Client: I want to understand what makes a small designed protein a stronger predicted binder of a bacterial DUF4442 domain-containing protein.
The target sequence is: MTIAATAPQEQANSMLRLYHSFARLPLGAWLFSRALCIKAPYFSSIRPCIRQLKPGLSEWEIKNRRRVRNHLGSVHALAMGNLAELCAGTLMEASLPAHLRWIPKGMQIEYLKKATTELVATAEIADPAALTSGNYEVEVIVKNASGEAVSRALITMWLSEKKQRR
The 89-residue starting binder is: DDDDDDDDGFVPLLDPGNGDDEPKLYVASADDGGDLTFEAYTLEEFIEFVEDDDDEDEPLVEAARALLENPDEALEVFEDLVEFLFDFQ

Backbone model:
Amino acid sequence: MTIAATAPQEQANSMLRLYHSFARLPLGAWLFSRALCIKAPYFSSIRPCIRQLKPGLSEWEIKNRRRVRNHLGSVHALAMGNLAELCAGTLMEASLPAHLRWIPKGMQIEYLKKATTELVATAEIADPAALTSGNYEVEVIVKNASGEAVSRALITMWLSEKKQRR
Amino acid sequence: DDDDDDDDGFVPLLDPGNGDDEPKLYVASADDGGDLTFEAYTLEEFIEFVEDDDDEDEPLVEAARALLENPDEALEVFEDLVEFLFDFQ
Repeated sequence: MTIAATAPQEQANSMLRLYHSFARLPLGAWLFSRALCIKAPYFSSIRPCIRQLKPGLSEWEIKNRRRVRNHLGSVHALAMGNLAELCAGTLMEASLPAHLRWIPKGMQIEYLKKATTELVATAEIADPAALTSGNYEVEVIVKNASGEAVSRALITMWLSEKKQRR
Repeated sequence: DDDDDDDDGFVPLLDPGNGDDEPKLYVASADDGGDLTFEAYTLEEFIEFVEDDDDEDEPLVEAARALLENPDEALEVFEDLVEFLFDFQ
């Protein structure tokens, strides 16, 4: 793990600043993940751990532990939906220009293979600086330990201008 | 209130203290109203606090030790966490 100087634009984003602060600590990714769940506690149900966060990229993992399994030993479909939403949401928070806000508008999710291992969700935006108001679809690919896609989510985000303070 | 939903929403932190105090290990969480709470722990107390965790291999004790052993980095994290949690976005 190479520690590089943080770009000025990343220092202005409070989520990225926090991520980079934790990255200076041993187990920083794990600690950041727990801290994020204070603000968004429903995500803690899957015990997620961040793998990478930067403008245009969010990557998270979960383990196939008993609390997220269905009765057949696979990761539950709704746990994968939780993971996908977390990945897309943190992608938005890390990528969105400061004048825009986002809310999820809908999600479609497909289950492609049994999810019997730990899982990694990845979501990307090719050009975050080009984001503007309107609908934006985020694709989240969930992969197993062999690198095979076990799930794919398409999450529609509504991007809008932030309200002016009164 | 300890009824429903604060079990999974905590993180160990190192409070930097003020200029005369030694750093202390804290557990940060949100209460039912979304207000941030901090409770001070010794490492031994923290270990007891987490003894009823799930079957997962969680590195909670290792993370607490990392905070205690890296106080300058822990201070930066503490300051950035407070800002993140009170961000008005």
How does it sit?

Consultant: Its first strand and the loop before it lie along the target's helix from Leu31 to Ile38. Acids at Asp8, Glu56 and Glu58 pair with target arginines, among them Arg34, Arg47 and Arg65. The second helix rests on target Leu27 and Trp30, and the third runs past Met15, Leu18, Ser21, Phe22 and Leu25. All of this, poses and binding effects alike, comes from computation; nothing here has been measured. By "the baseline" I mean the best design so far.

Client: The first candidate is Ala74 to Pro, in the third helix. Should I expect it to leave binding intact, or change it?

Consultant: Ala74 only grazes target Leu25. Expect a change, much for the worse: the candidate is predicted to bind far less well, so the baseline stays. The model finds no pose it trusts, so there are no new contacts to read. Proline tends to break helices, which probably matters more here than the small contact.

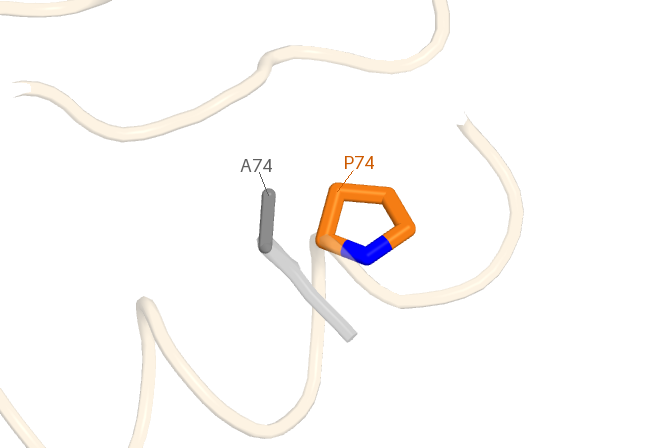
Close-up of Ala74 to Pro, with the old side chain in gray and the new one in orange; target residues are blue in these views, but none is near enough to be drawn here. Here and below, any dashes link polar atoms that lie close in one sampled model; the text goes by what most predictions agree on, which may be fewer bonds.

Client: Next, three changes together: Val11 to Gln in the first strand, and Glu83 to Lys and Leu85 to Ile in the third helix. How does the candidate fare against the baseline?

Consultant: Val11 packs against target Arg34, Ala35 and Ile38, Glu83 forms a salt bridge with target Arg17, and Leu85 covers target Ile38 and Lys39. The candidate is predicted to fare far worse, and the baseline stands. Again no pose is reliable. Lysine would set like charges together at Arg17, a plausible problem, but the three changes can't be separated.

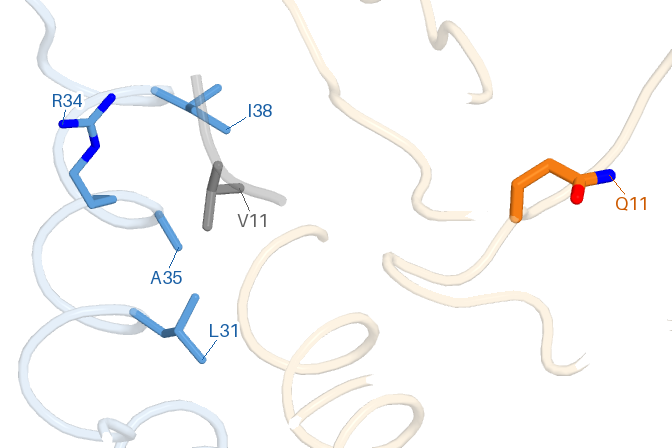
Close-up of Val11 to Gln, laid onto the earlier design's pose, near target Leu31, Arg34, Ala35 and Ile38.

Client: Gly9 to Pro, in the loop before the first strand. Is it affinity-enhancing, affinity-reducing or neutral?

Consultant: Gly9 has only slight contact with target Ile38 and Ser44. The change is predicted to be affinity-enhancing, and it becomes part of the baseline. Pro9 now rests against target Cys37, Pro41 and Ser44. Glycine has no side chain to offer, so the likely gain is the added nonpolar surface.

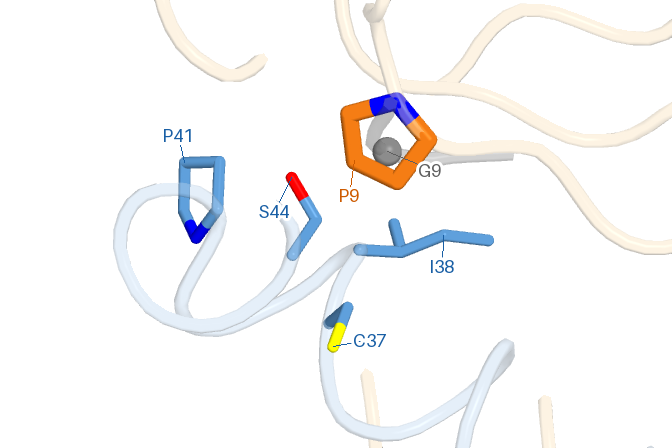
Close-up of Gly9 to Pro beside target Cys37, Ile38, Pro41 and Ser44.

Client: Asp55 to Glu, in a loop. Does that damage binding?

Consultant: Asp55 has no lasting contact with the target. The change does no damage; predicted binding improves, and Glu55 is carried forward. It just reaches target Arg47. A longer acid can bring its negative charge nearer to that arginine, though so light a contact may not be the whole story.

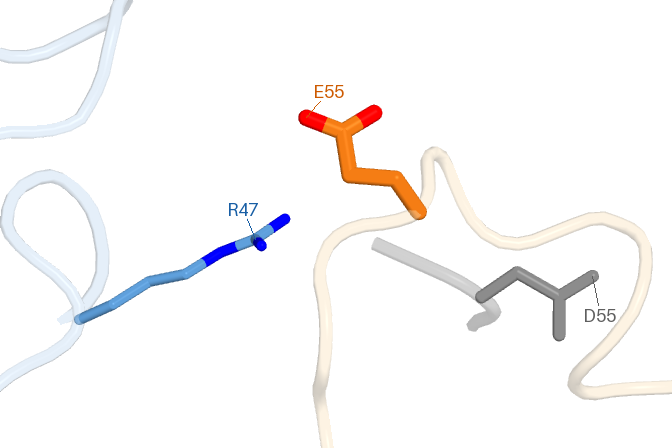
Close-up of Asp55 to Glu, with the old binder laid onto the new pose, near target Arg47.

Client: Now a pair: Ala28 to Val in the second strand and Leu81 to Phe in the third helix. Is binding left intact, or changed?

Consultant: Ala28 lightly meets target Ile38, while Leu81 packs on target Leu18 and Ala35. Expect a change for the better, by prediction; both join the baseline. Val28 still makes only light contact with Ile38. Phe81 keeps its old partners and adds Ile38, so its larger aromatic surface may help, although the pair was never split. Elsewhere, some contacts appear and others go.

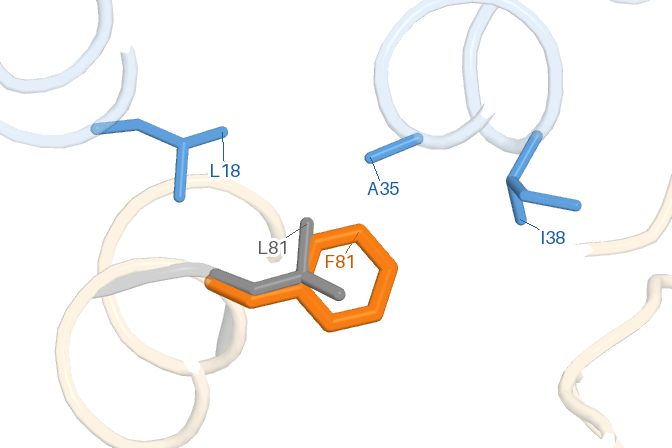
Close-up of Leu81 to Phe against target Leu18, Ala35 and Ile38.

Client: Phe10 to Leu, in the loop leading into the first strand. How does it compare with the baseline?

Consultant: Phe10's backbone hydrogen-bonds to target Arg34. The candidate is predicted to fare far worse, so Phe10 stays. Leu10 keeps that backbone bond, but nearby Pro9 loses its packing on target Pro41, and Leu13 its packing on target Phe22. Leucine is smaller and not aromatic, which may matter, yet the contacts explain only part of so large a drop.

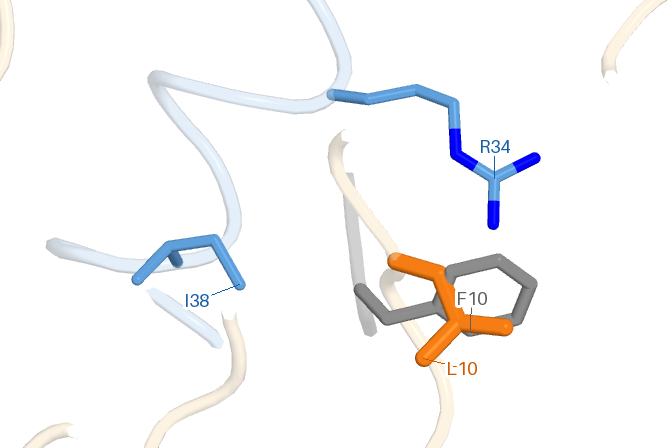
Close-up of Phe10 to Leu near target Arg34 and Ile38.

Client: And Phe10 to Gln, at the same position? Enhancing, reducing or neutral?

Consultant: The starting point is the same: Phe10, with its backbone bond to target Arg34. This change is predicted to be strongly affinity-reducing, and the baseline is kept. The backbone bond survives once more. What goes is Leu13's packing on target Phe22, Glu58's salt bridge with target Arg47 and Pro59's packing on target Leu27. Glutamine, like leucine, lacks the aromatic ring, so the ring itself seems to be needed.

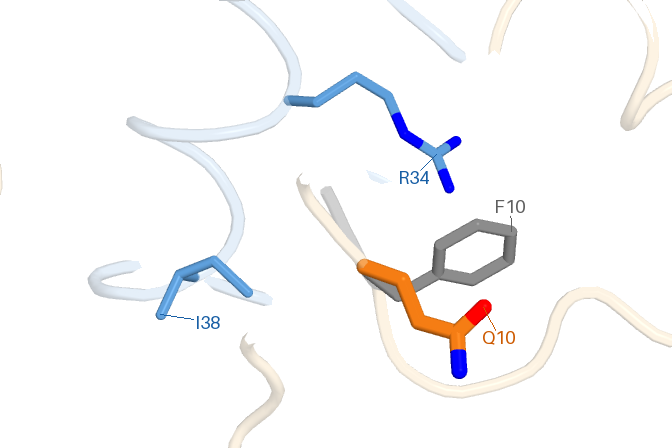
Close-up of Phe10 to Gln near target Arg34 and Ile38.

Client: Three more together: Pro59 to Glu and Glu62 to Val in the second helix, and Asp87 to Glu in the third. Is binding damaged?

Consultant: Pro59 packs on target Leu27 and Trp30, Glu62 lies against Leu27, and Asp87 hydrogen-bonds to target Ser14. No damage is expected; predicted binding improves, and all three are carried forward. Glu59 keeps Trp30 but not Leu27, Val62 stays on Leu27, and Glu87 packs on Ser14 without the hydrogen bond. Binder Glu56 also gains a salt bridge with target Arg34, while Glu58 loses its own with Arg47. Valine suits a leucine better than a charged acid does, but credit can't be assigned within the set.

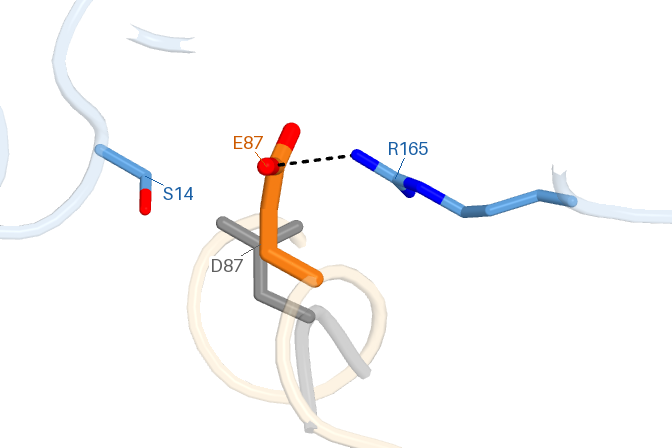
Close-up of Asp87 to Glu near target Ser14 and Arg165.

Client: Ala66 to Val, in the second helix. Intact or changed?

Consultant: Ala66 packs on target Pro26. Expect predicted binding to stay about the same; the baseline keeps alanine. Val66 holds Pro26 and adds target Leu25. The extra nonpolar contact shows up in the model, but it seems too small to count.

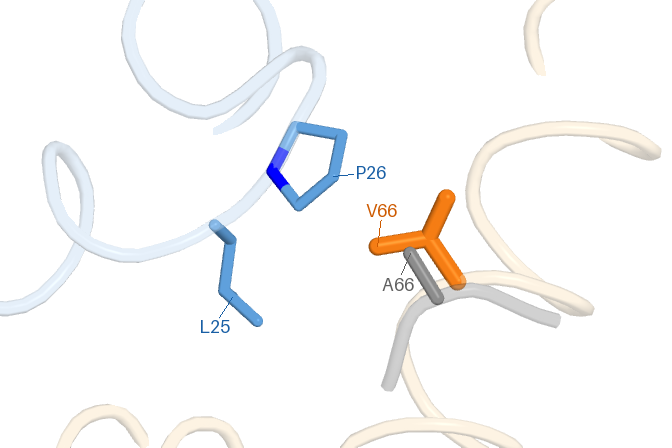
Close-up of Ala66 to Val against target Leu25 and Pro26.

Client: Two arginines: Ala30 to Arg in the second strand and Ala40 to Arg in the third. How do they fare?

Consultant: Ala30 lightly touches target Ile38, and Ala40 has no steady contact. The candidate is predicted to fare about equally, so neither is adopted. Arg30's side chain now hydrogen-bonds to the backbone of Ile38, while Arg40 still meets nothing. Other contacts shift both ways, which may be why the new bond brings no net gain.

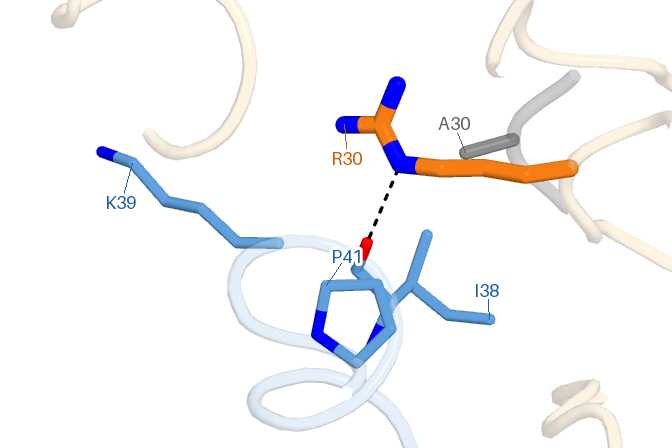
Close-up of Ala30 to Arg near target Ile38, Lys39 and Pro41.

Client: Phe49 to Tyr in the first helix, Ala66 to Val again, and Val77 to Ala in the third helix. How would you classify that set?

Consultant: Phe49 doesn't steadily touch the target, Ala66 packs on Pro26, and Val77 packs on target Ser21 and Phe22. The set is predicted to be affinity-reducing, and the baseline holds. Tyr49 still makes no contact, Val66 again adds Leu25, and Ala77 keeps both partners. Since Ala66 to Val alone was neutral, suspicion falls on the other two or on the combination. Alanine's smaller surface at 77 is one possible reason.

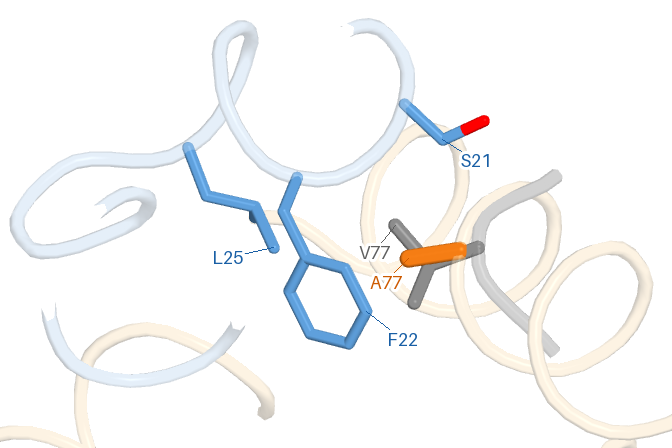
Close-up of Val77 to Ala near target Ser21, Phe22 and Leu25.

Client: Asp80 to Asn, in the third helix. Does it damage binding?

Consultant: Asp80 has a salt bridge with target Arg17, a hydrogen bond to target Ser21, and packing on Arg17 and Leu18. No damage is expected; predicted binding is stable, and aspartate remains in the baseline. Asn80 keeps the hydrogen bond and Leu18 but, being uncharged, loses the salt bridge. Binder Glu83 also pairs with Arg17, which may cushion the loss.

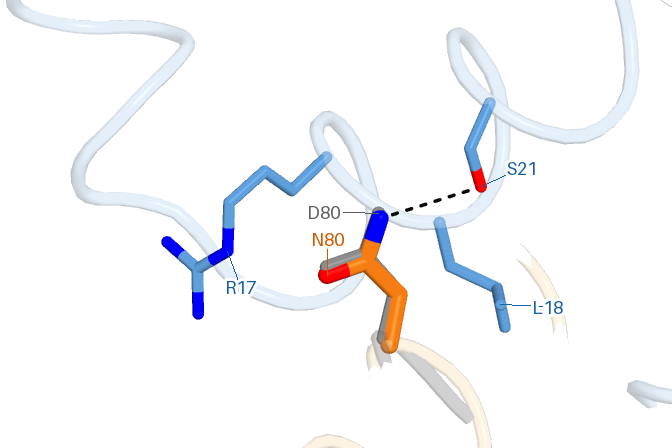
Close-up of Asp80 to Asn near target Arg17, Leu18 and Ser21.

Client: Glu79 to Asp, also in the third helix. Intact or changed?

Consultant: Glu79 has no steady contact with the target. Predicted binding stays about the same, and the baseline is unchanged. Asp79 makes no contact either, and it carries the same charge, so a flat result is unsurprising.

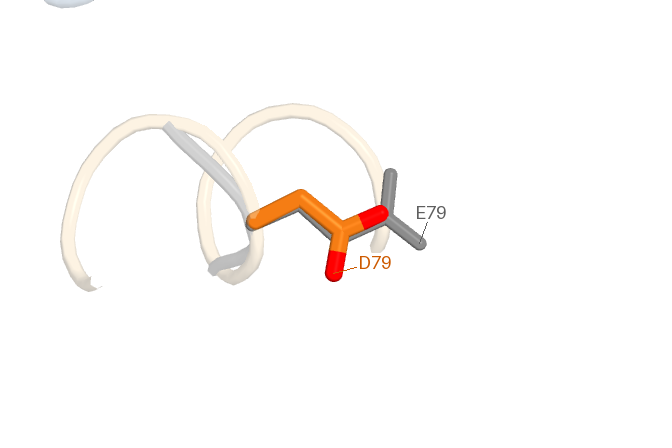
Close-up of Glu79 to Asp, with no target residue near enough to be drawn.

Client: Val28 back to Ala in the second strand, Leu67 to Lys in the second helix, and Phe88 to Leu in the third. How does that compare?

Consultant: Val28 lightly touches target Ile38, Leu67 does the same at target Leu25, and Phe88 packs on target Glu93. The candidate is predicted to fare far worse, so all three residues stay. The model gives no dependable pose. A charged lysine near target leucines is a likely liability, but the set doesn't isolate it.

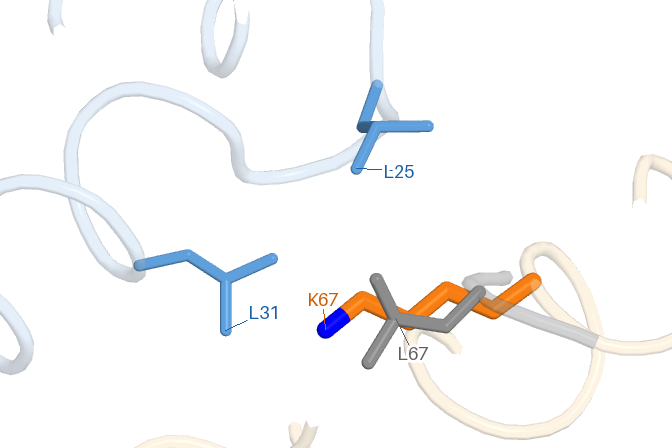
Close-up of Leu67 to Lys near target Leu25 and Leu31.

Client: Pro12 to Val in the first strand, with Val77 to Ala again. Enhancing, reducing or neutral?

Consultant: Pro12 packs on target Leu31, and Val77 on Ser21 and Phe22. The pair is predicted to be strongly affinity-reducing, and the baseline stands. Val12 scarcely meets Leu31, and Ala77 keeps Phe22 but loses Ser21. Lost nonpolar contact at both places is a reasonable suspect, with neither change tested alone.

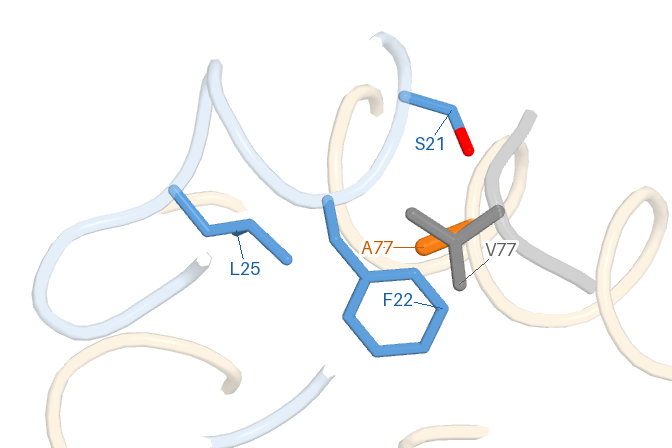
Close-up of Val77 to Ala near target Ser21, Phe22 and Leu25.

Client: Where does that leave the best design?

Consultant: It is the baseline with Pro9, Val28, Glu55, Glu59, Val62, Phe81 and Glu87, predicted to bind far better than the starting design.
The best design's sequence is: DDDDDDDDPFVPLLDPGNGDDEPKLYVVSADDGGDLTFEAYTLEEFIEFVEDDDEEDEELVVAARALLENPDEALEVFEDFVEFLFEFQ

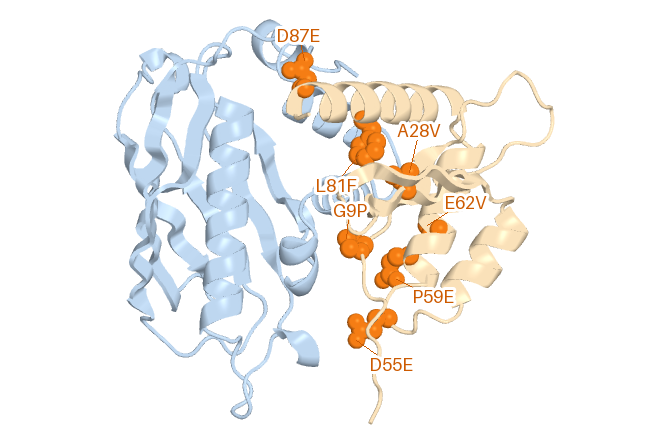
The whole complex, with the target in pale blue, the binder in pale orange and the side chains that differ from the start as orange spheres.

Client: So what does this target want from a binder?

Consultant: The predictions favor three things. First, a nonpolar edge along the target's Leu31 to Ser44 stretch: proline at 9, and phenylalanine at 10, where both replacements are predicted to fail badly. Keeping Val11 and Pro12 is prudent, though they were only changed alongside others.

Second, acids facing the target's arginines: Glu55 and Glu56 near Arg47 and Arg34, Glu73 and Glu76 at Arg24, and Glu83 at Arg17. Asp80 tolerates losing its charge. Avoid a lysine at 83, with the caution that it was tried only in a set.

Third, nonpolar side chains on the two later helices: Val62 on Leu27, Val77 on Phe22, and Phe81 on Leu18 and Ala35. Position 66 accepts alanine or valine equally. Avoid proline at 74, within the third helix, and be wary of lysine at 67. Residues that don't touch the target, such as Glu79, offer little to gain from small swaps.